Engineer: The target is an excisionase-family DNA binding domain-containing protein from Rhodobacterales: MSHQPHNSQRKAKSATEHPTAKHGDVLLTVKEVAELDRCSEKTVRRAIDAGHLKCIRVGPNGRLIRIRKADHAAYRYAHTM

The starting design is a 91-residue minibinder: SSYEERIRRVAREVRELIREARRTGKASTILAVARIAIVAARERGDLERARRYQRYLEANANGRGAVLDLKNPEGRRIFDEMAALIEVAAQ

How does it sit?

Analyst: Every structure and outcome here is computed, with no experimental confirmation. Two binder helices lie against the target's last helix. Binder I7, V10, V14, I36 and V39 cover the patch from target A74 to M81, while binder L17 and A32 meet target A70. Binder E13, K26 and R35 form salt bridges with target R76, D25 and D71, respectively.

Engineer: The first round is S28→E + I36→V. Binder S28 hydrogen-bonds to target D25 and touches target R68; binder I36 rests on target A74 and Y77. Should I expect binding to stay intact, or change?

Analyst: Expect it roughly intact, so the starting design stays. Valine keeps both contacts. Glutamate still touches target R68 but sits near the like-charged D25, and binder K26 loses a hydrogen bond to target H23's backbone.

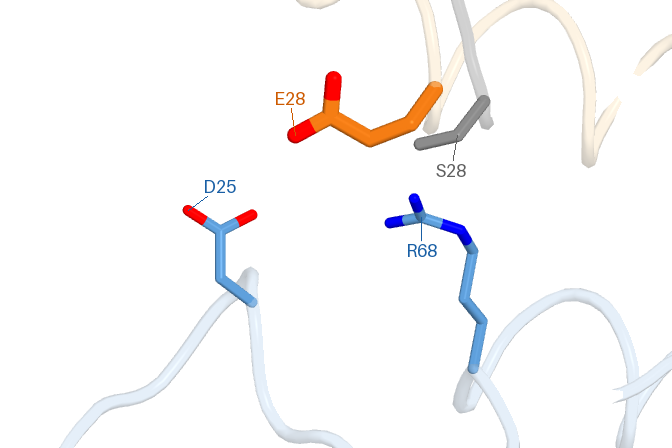
S28→E beside target D25 and R68, with the old side chain gray, the new one orange and target residues blue. The close-ups each come from a single predicted structure, whose polar contacts are dashed; only those that persist from model to model count as bonds in the text.

Engineer: What happens to binding with S28→K + V39→Y? That replaces the same serine, plus a valine lying against target Y77 and A78.

Analyst: It likely goes down. No reliable pose emerges. Tyrosine may be too bulky, or lysine may repel target R68.

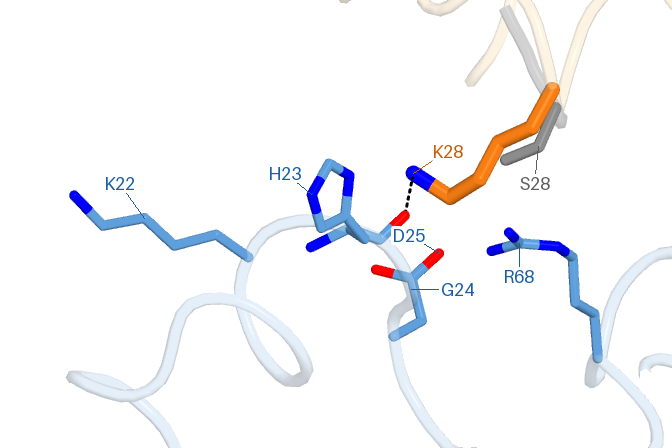
S28→K near target D25 and R68.

Engineer: Binder I7 touches target M81. Binder K26, in a loop, pairs with target D25 and bonds to the backbone of target H23 and G24. Does I7→R + K26→N hold on more tightly?

Analyst: Yes, far more tightly in the prediction, making it the best design so far. Arginine keeps the contact with target M81, which binder V10 now also reaches, while asparagine only grazes target G24. Binder S28 switches its hydrogen bond to target R68. Positive charge may suit the end of the target's helix, though this round cannot separate the mutations.

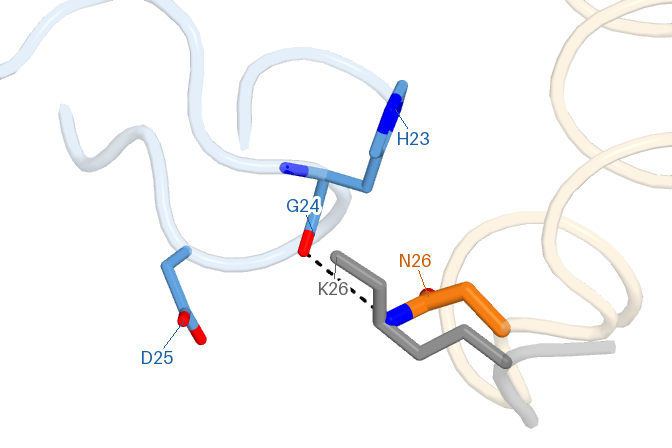
K26→N beside target H23, G24 and D25.

Engineer: Building on that, how's binding affected by V10→T + E43→W? The valine nestles among target R76, Y77, T80 and M81; the glutamate just brushes target Y77 and M81.

Analyst: Very negatively, the prediction says. Threonine loses target M81, and tryptophan settles against it. A polar hydroxyl may be costly in this greasy patch, or the large ring may fit poorly.

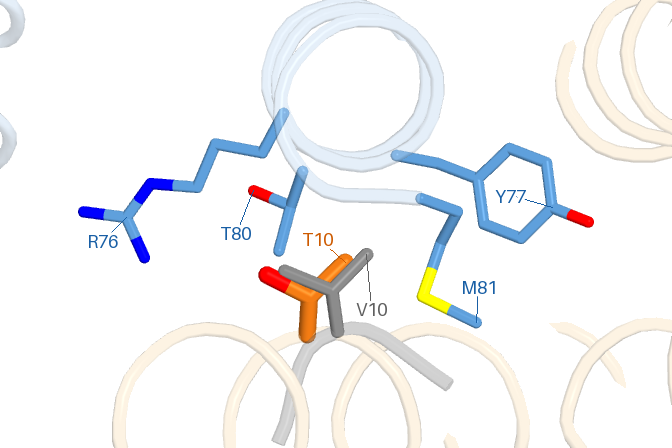
V10→T among target R76, Y77, T80 and M81.

Engineer: Binder R7 rests on target M81, and binder A89, in helix 4, hardly reaches target Y77. Is R7→L + A89→R a poorer binder than the best design so far?

Analyst: Yes, it's predicted to be much poorer. Leucine contacts target T80 and M81, and the new arginine also meets that methionine. Packing alone apparently cannot replace what binder R7 offers, although either mutation could be responsible.

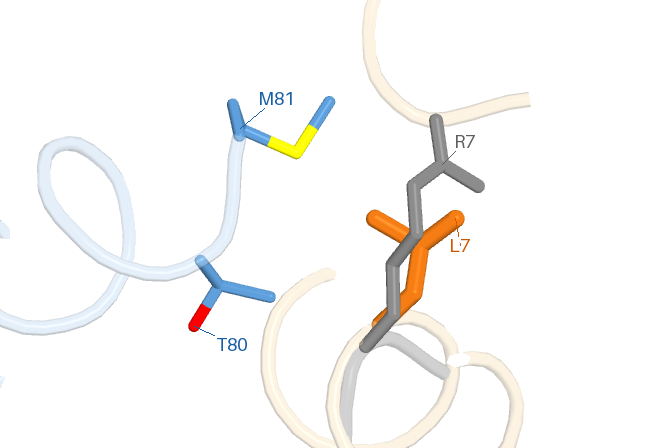
R7→L near target T80 and M81, with the old binder overlaid on the new pose.

Engineer: Is complex formation favored or disfavored by S28→Q + E43→M? The serine hydrogen-bonds to target R68; the glutamate skims target Y77 and M81.

Analyst: Disfavored, as modelled. Methionine lies against target M81, while glutamine touches target R68 without the hydrogen bond. That loss may contribute, but neither mutation is isolated.

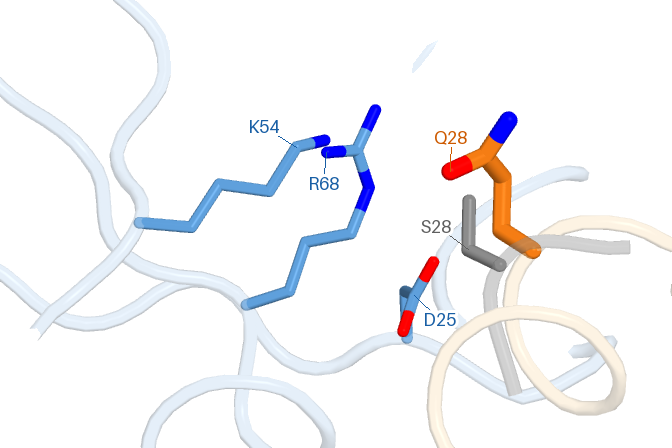
S28→Q near target D25, K54 and R68.

Engineer: Binder A40, in helix 2, sits against target Y77. Should I expect A40→I to leave binding intact, or change it?

Analyst: Expect a large change for the worse. The pose becomes uncertain, probably because a branched side chain cannot fit where alanine's methyl meets the ring.

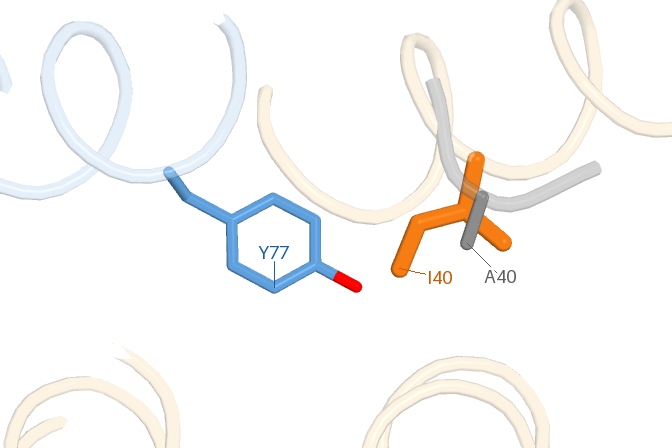
A40→I beside target Y77.

Engineer: What happens to binding with T29→L + A32→W? The threonine grazes target A70, and the alanine sits directly against it.

Analyst: It likely drops sharply, with no dependable pose predicted. Facing alanines let helices approach closely, so added bulk plausibly forces them apart.

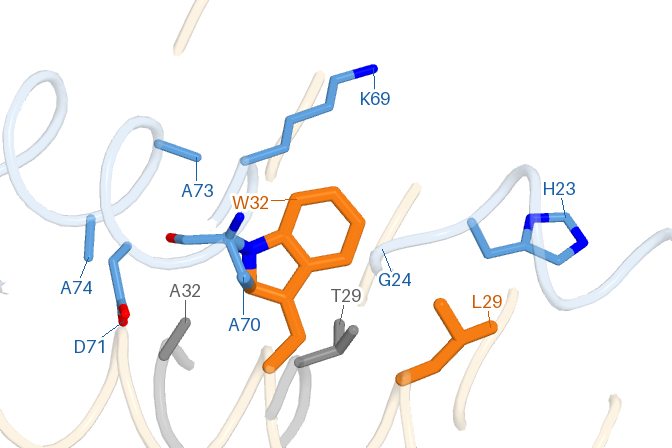
T29→L + A32→W around target A70, D71 and A74.

Engineer: Does R7→E + A32→S hold on more tightly? The old residues touch target M81 and A70, respectively.

Analyst: Seemingly not; its predicted grip loosens greatly, and its placement is unclear. Negative charge may be unwelcome at the target helix's end, or serine too polar for the alanine contact.

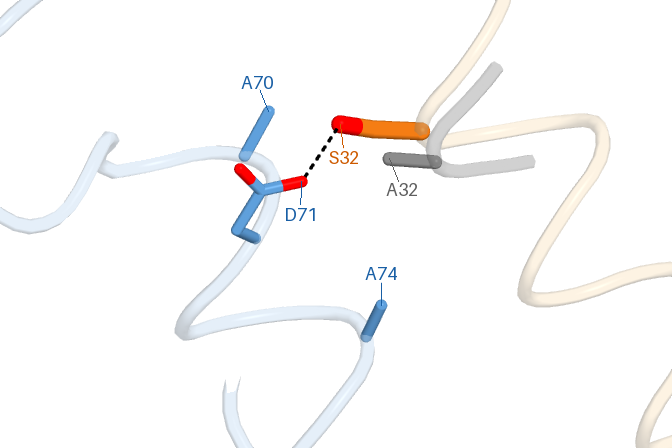
A32→S near target A70, D71 and A74.

Engineer: How's binding affected by R7→L alone, replacing the arginine on target M81?

Analyst: Negatively, by a wide computed margin. Leucine touches target T80 instead, and binder V10 loses target M81. So this mutation does harm without A89→R, suggesting that arginine's charge or reach matters here.

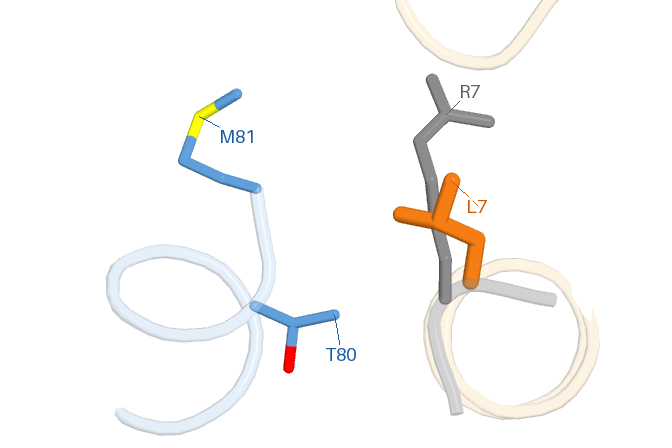
R7→L beside target T80 and M81.

Engineer: Binder T24 has no lasting target contact, while binder R35 leans on target K54 and pairs with target D71. Is T24→H + R35→T a poorer binder than the best design so far?

Analyst: Yes, poorer by prediction. Histidine finds no steady partner, the new threonine touches target A74, and binder S28's hydrogen bond returns to target D25. Losing the salt bridge is the likeliest cause.

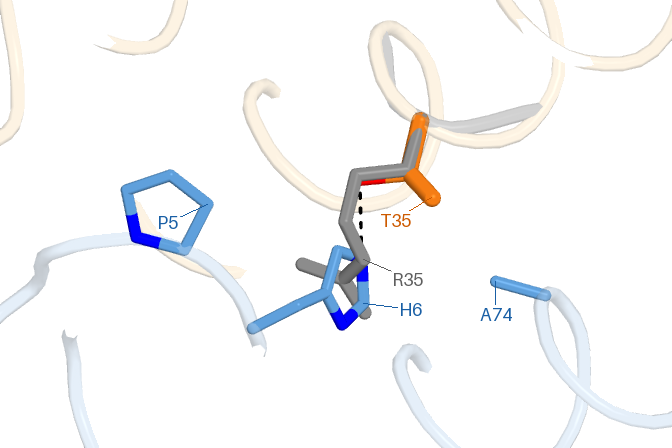
R35→T with target P5, H6 and A74, the old binder overlaid on the new pose.

Engineer: Is complex formation favored or disfavored by Y3→F + I36→V? The tyrosine hydrogen-bonds to target T80's backbone; the isoleucine contacts target A74 and Y77.

Analyst: It's predicted to be disfavored. Valine keeps its contacts, but phenylalanine, lacking the hydroxyl, scarcely reaches target T80. Since I36→V is tolerated alongside S28→E, suspicion falls on the missing hydrogen bond.

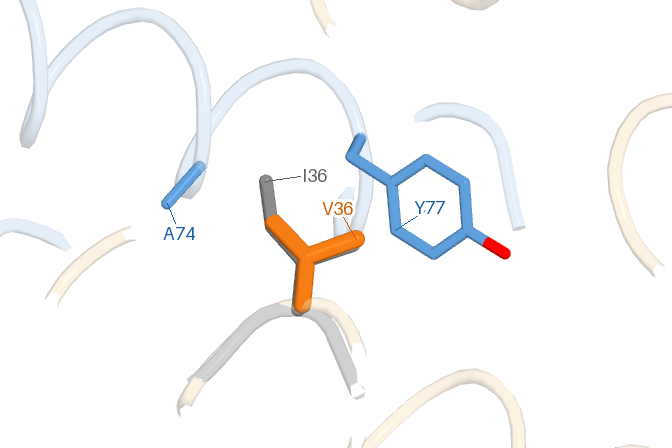
I36→V against target A74 and Y77.

Engineer: Binder A90, in helix 4, only brushes target M81. Should I expect A90→L to leave binding intact, or change it?

Analyst: Expect a change for the better; this becomes the best design so far. Leucine reaches target Y77, probably burying more of the ring under nonpolar surface.

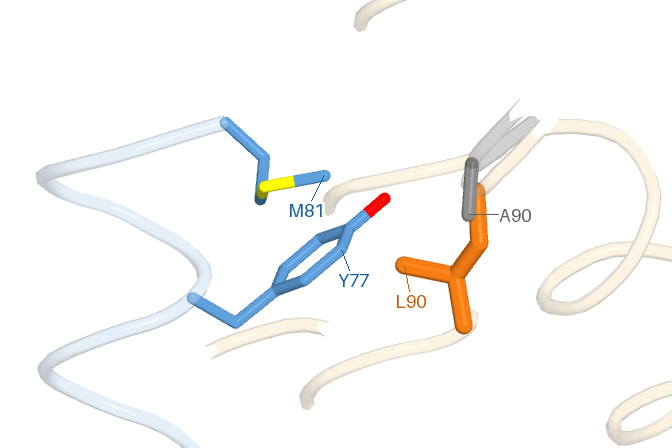
A90→L near target Y77 and M81.

Engineer: With that leucine kept, neither binder R9 nor E43 has a steady target contact. What happens to binding with R9→E + E43→R?

Analyst: It's predicted to go up, so both carry forward. Binder E9 forms a salt bridge with target R76, and binder R43 hydrogen-bonds to the backbone of target A78 and M81. Binder R6 and R7 gain backbone bonds to target D37 and T80, respectively, though binder R6 also nears the like-charged target R76. Both reversals plausibly improve the electrostatic match, but their shares are unknown.

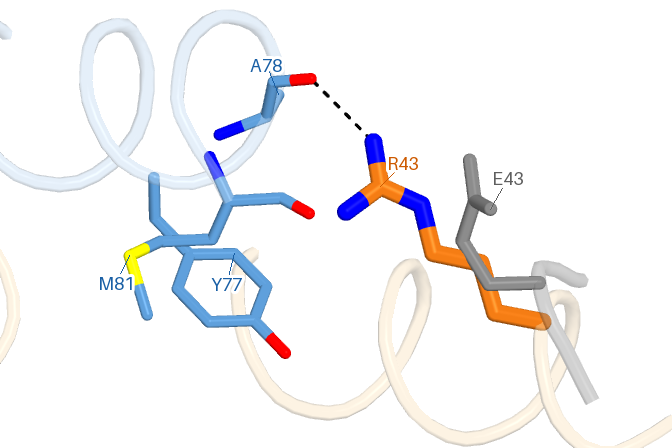
E43→R beside target Y77, A78 and M81.

Engineer: Does R6→D + A89→F hold on more tightly? The arginine bonds to target D37 but lies near target R38 and R76; the alanine grazes target Y77.

Analyst: Seemingly not; its modelled grip is far looser. Aspartate merely skims target T80, and phenylalanine target Y77 and M81. Despite new packing elsewhere, binder V10 loses target Y77. The lost backbone bond may outweigh any relief from repulsion, though phenylalanine could share the blame.

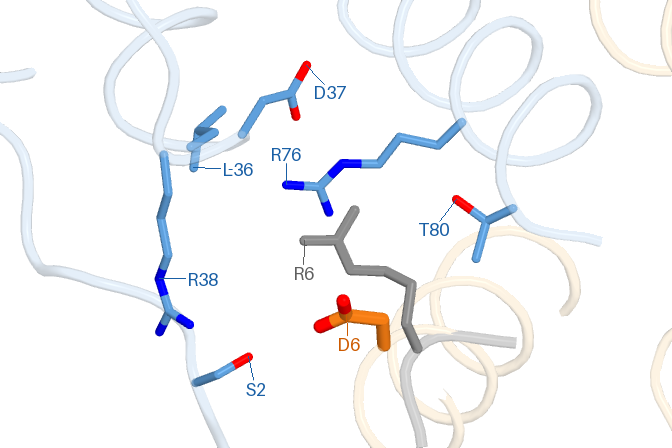
R6→D with target D37, R38, R76 and T80.

Engineer: How's binding affected by S28→T, given the serine's hydrogen bond to target R68?

Analyst: It isn't, really, in the prediction, so serine stays. Threonine touches target R68 without bonding. Binder V10 loses target Y77 and binder N26 its bond to target D25, but binder E13 and L17 pick up target H23, perhaps compensating.

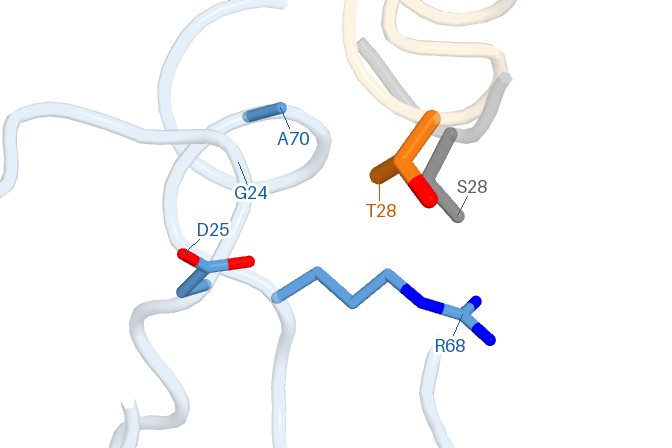
S28→T near target D25, R68 and A70.

Engineer: Which design is best overall?

Analyst: The one carrying I7→R + R9→E + K26→N + E43→R + A90→L, predicted to bind far better than the start, with a confidently modelled interface: SSYEERRREVAREVRELIREARRTGNASTILAVARIAIVAARRRGDLERARRYQRYLEANANGRGAVLDLKNPEGRRIFDEMAALIEVALQ

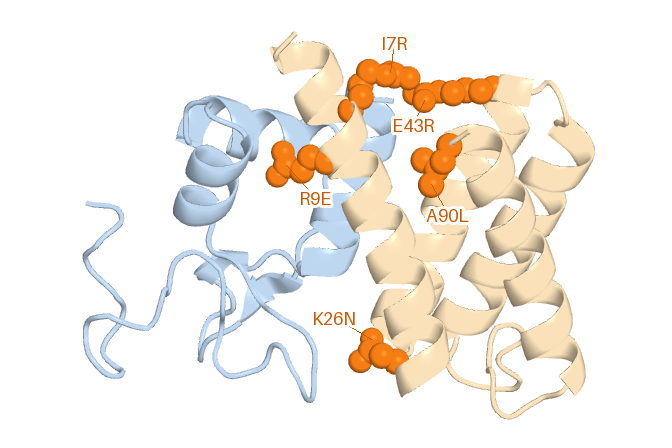
The final complex, with the target pale blue, the binder pale orange and side chains differing from the start as orange spheres.

Engineer: What does this target want from a binder?

Analyst: The predictions favor a nonpolar cover for target Y77, supplied by binder V10, V14, I36, V39 and L90, with small alanines at binder position 40 and probably 32. They favor hydrogen-bond donors facing the target's terminal backbone, most clearly binder R7, and probably R43 and Y3. Around that core, binder E9 and E13 pair with target R76, binder R35 pairs with target D71, and binder R6 bonds to target D37's backbone. Serine or threonine suits binder position 28.

On the binder, they disfavor leucine at 7 and extra bulk at 40. Less certainly, because the evidence comes from paired mutations, they argue against acidic residues at 6 or 7, polar ones at 10 or 32, large ones at 32, 39 or 89, and giving up the salt bridge at 35.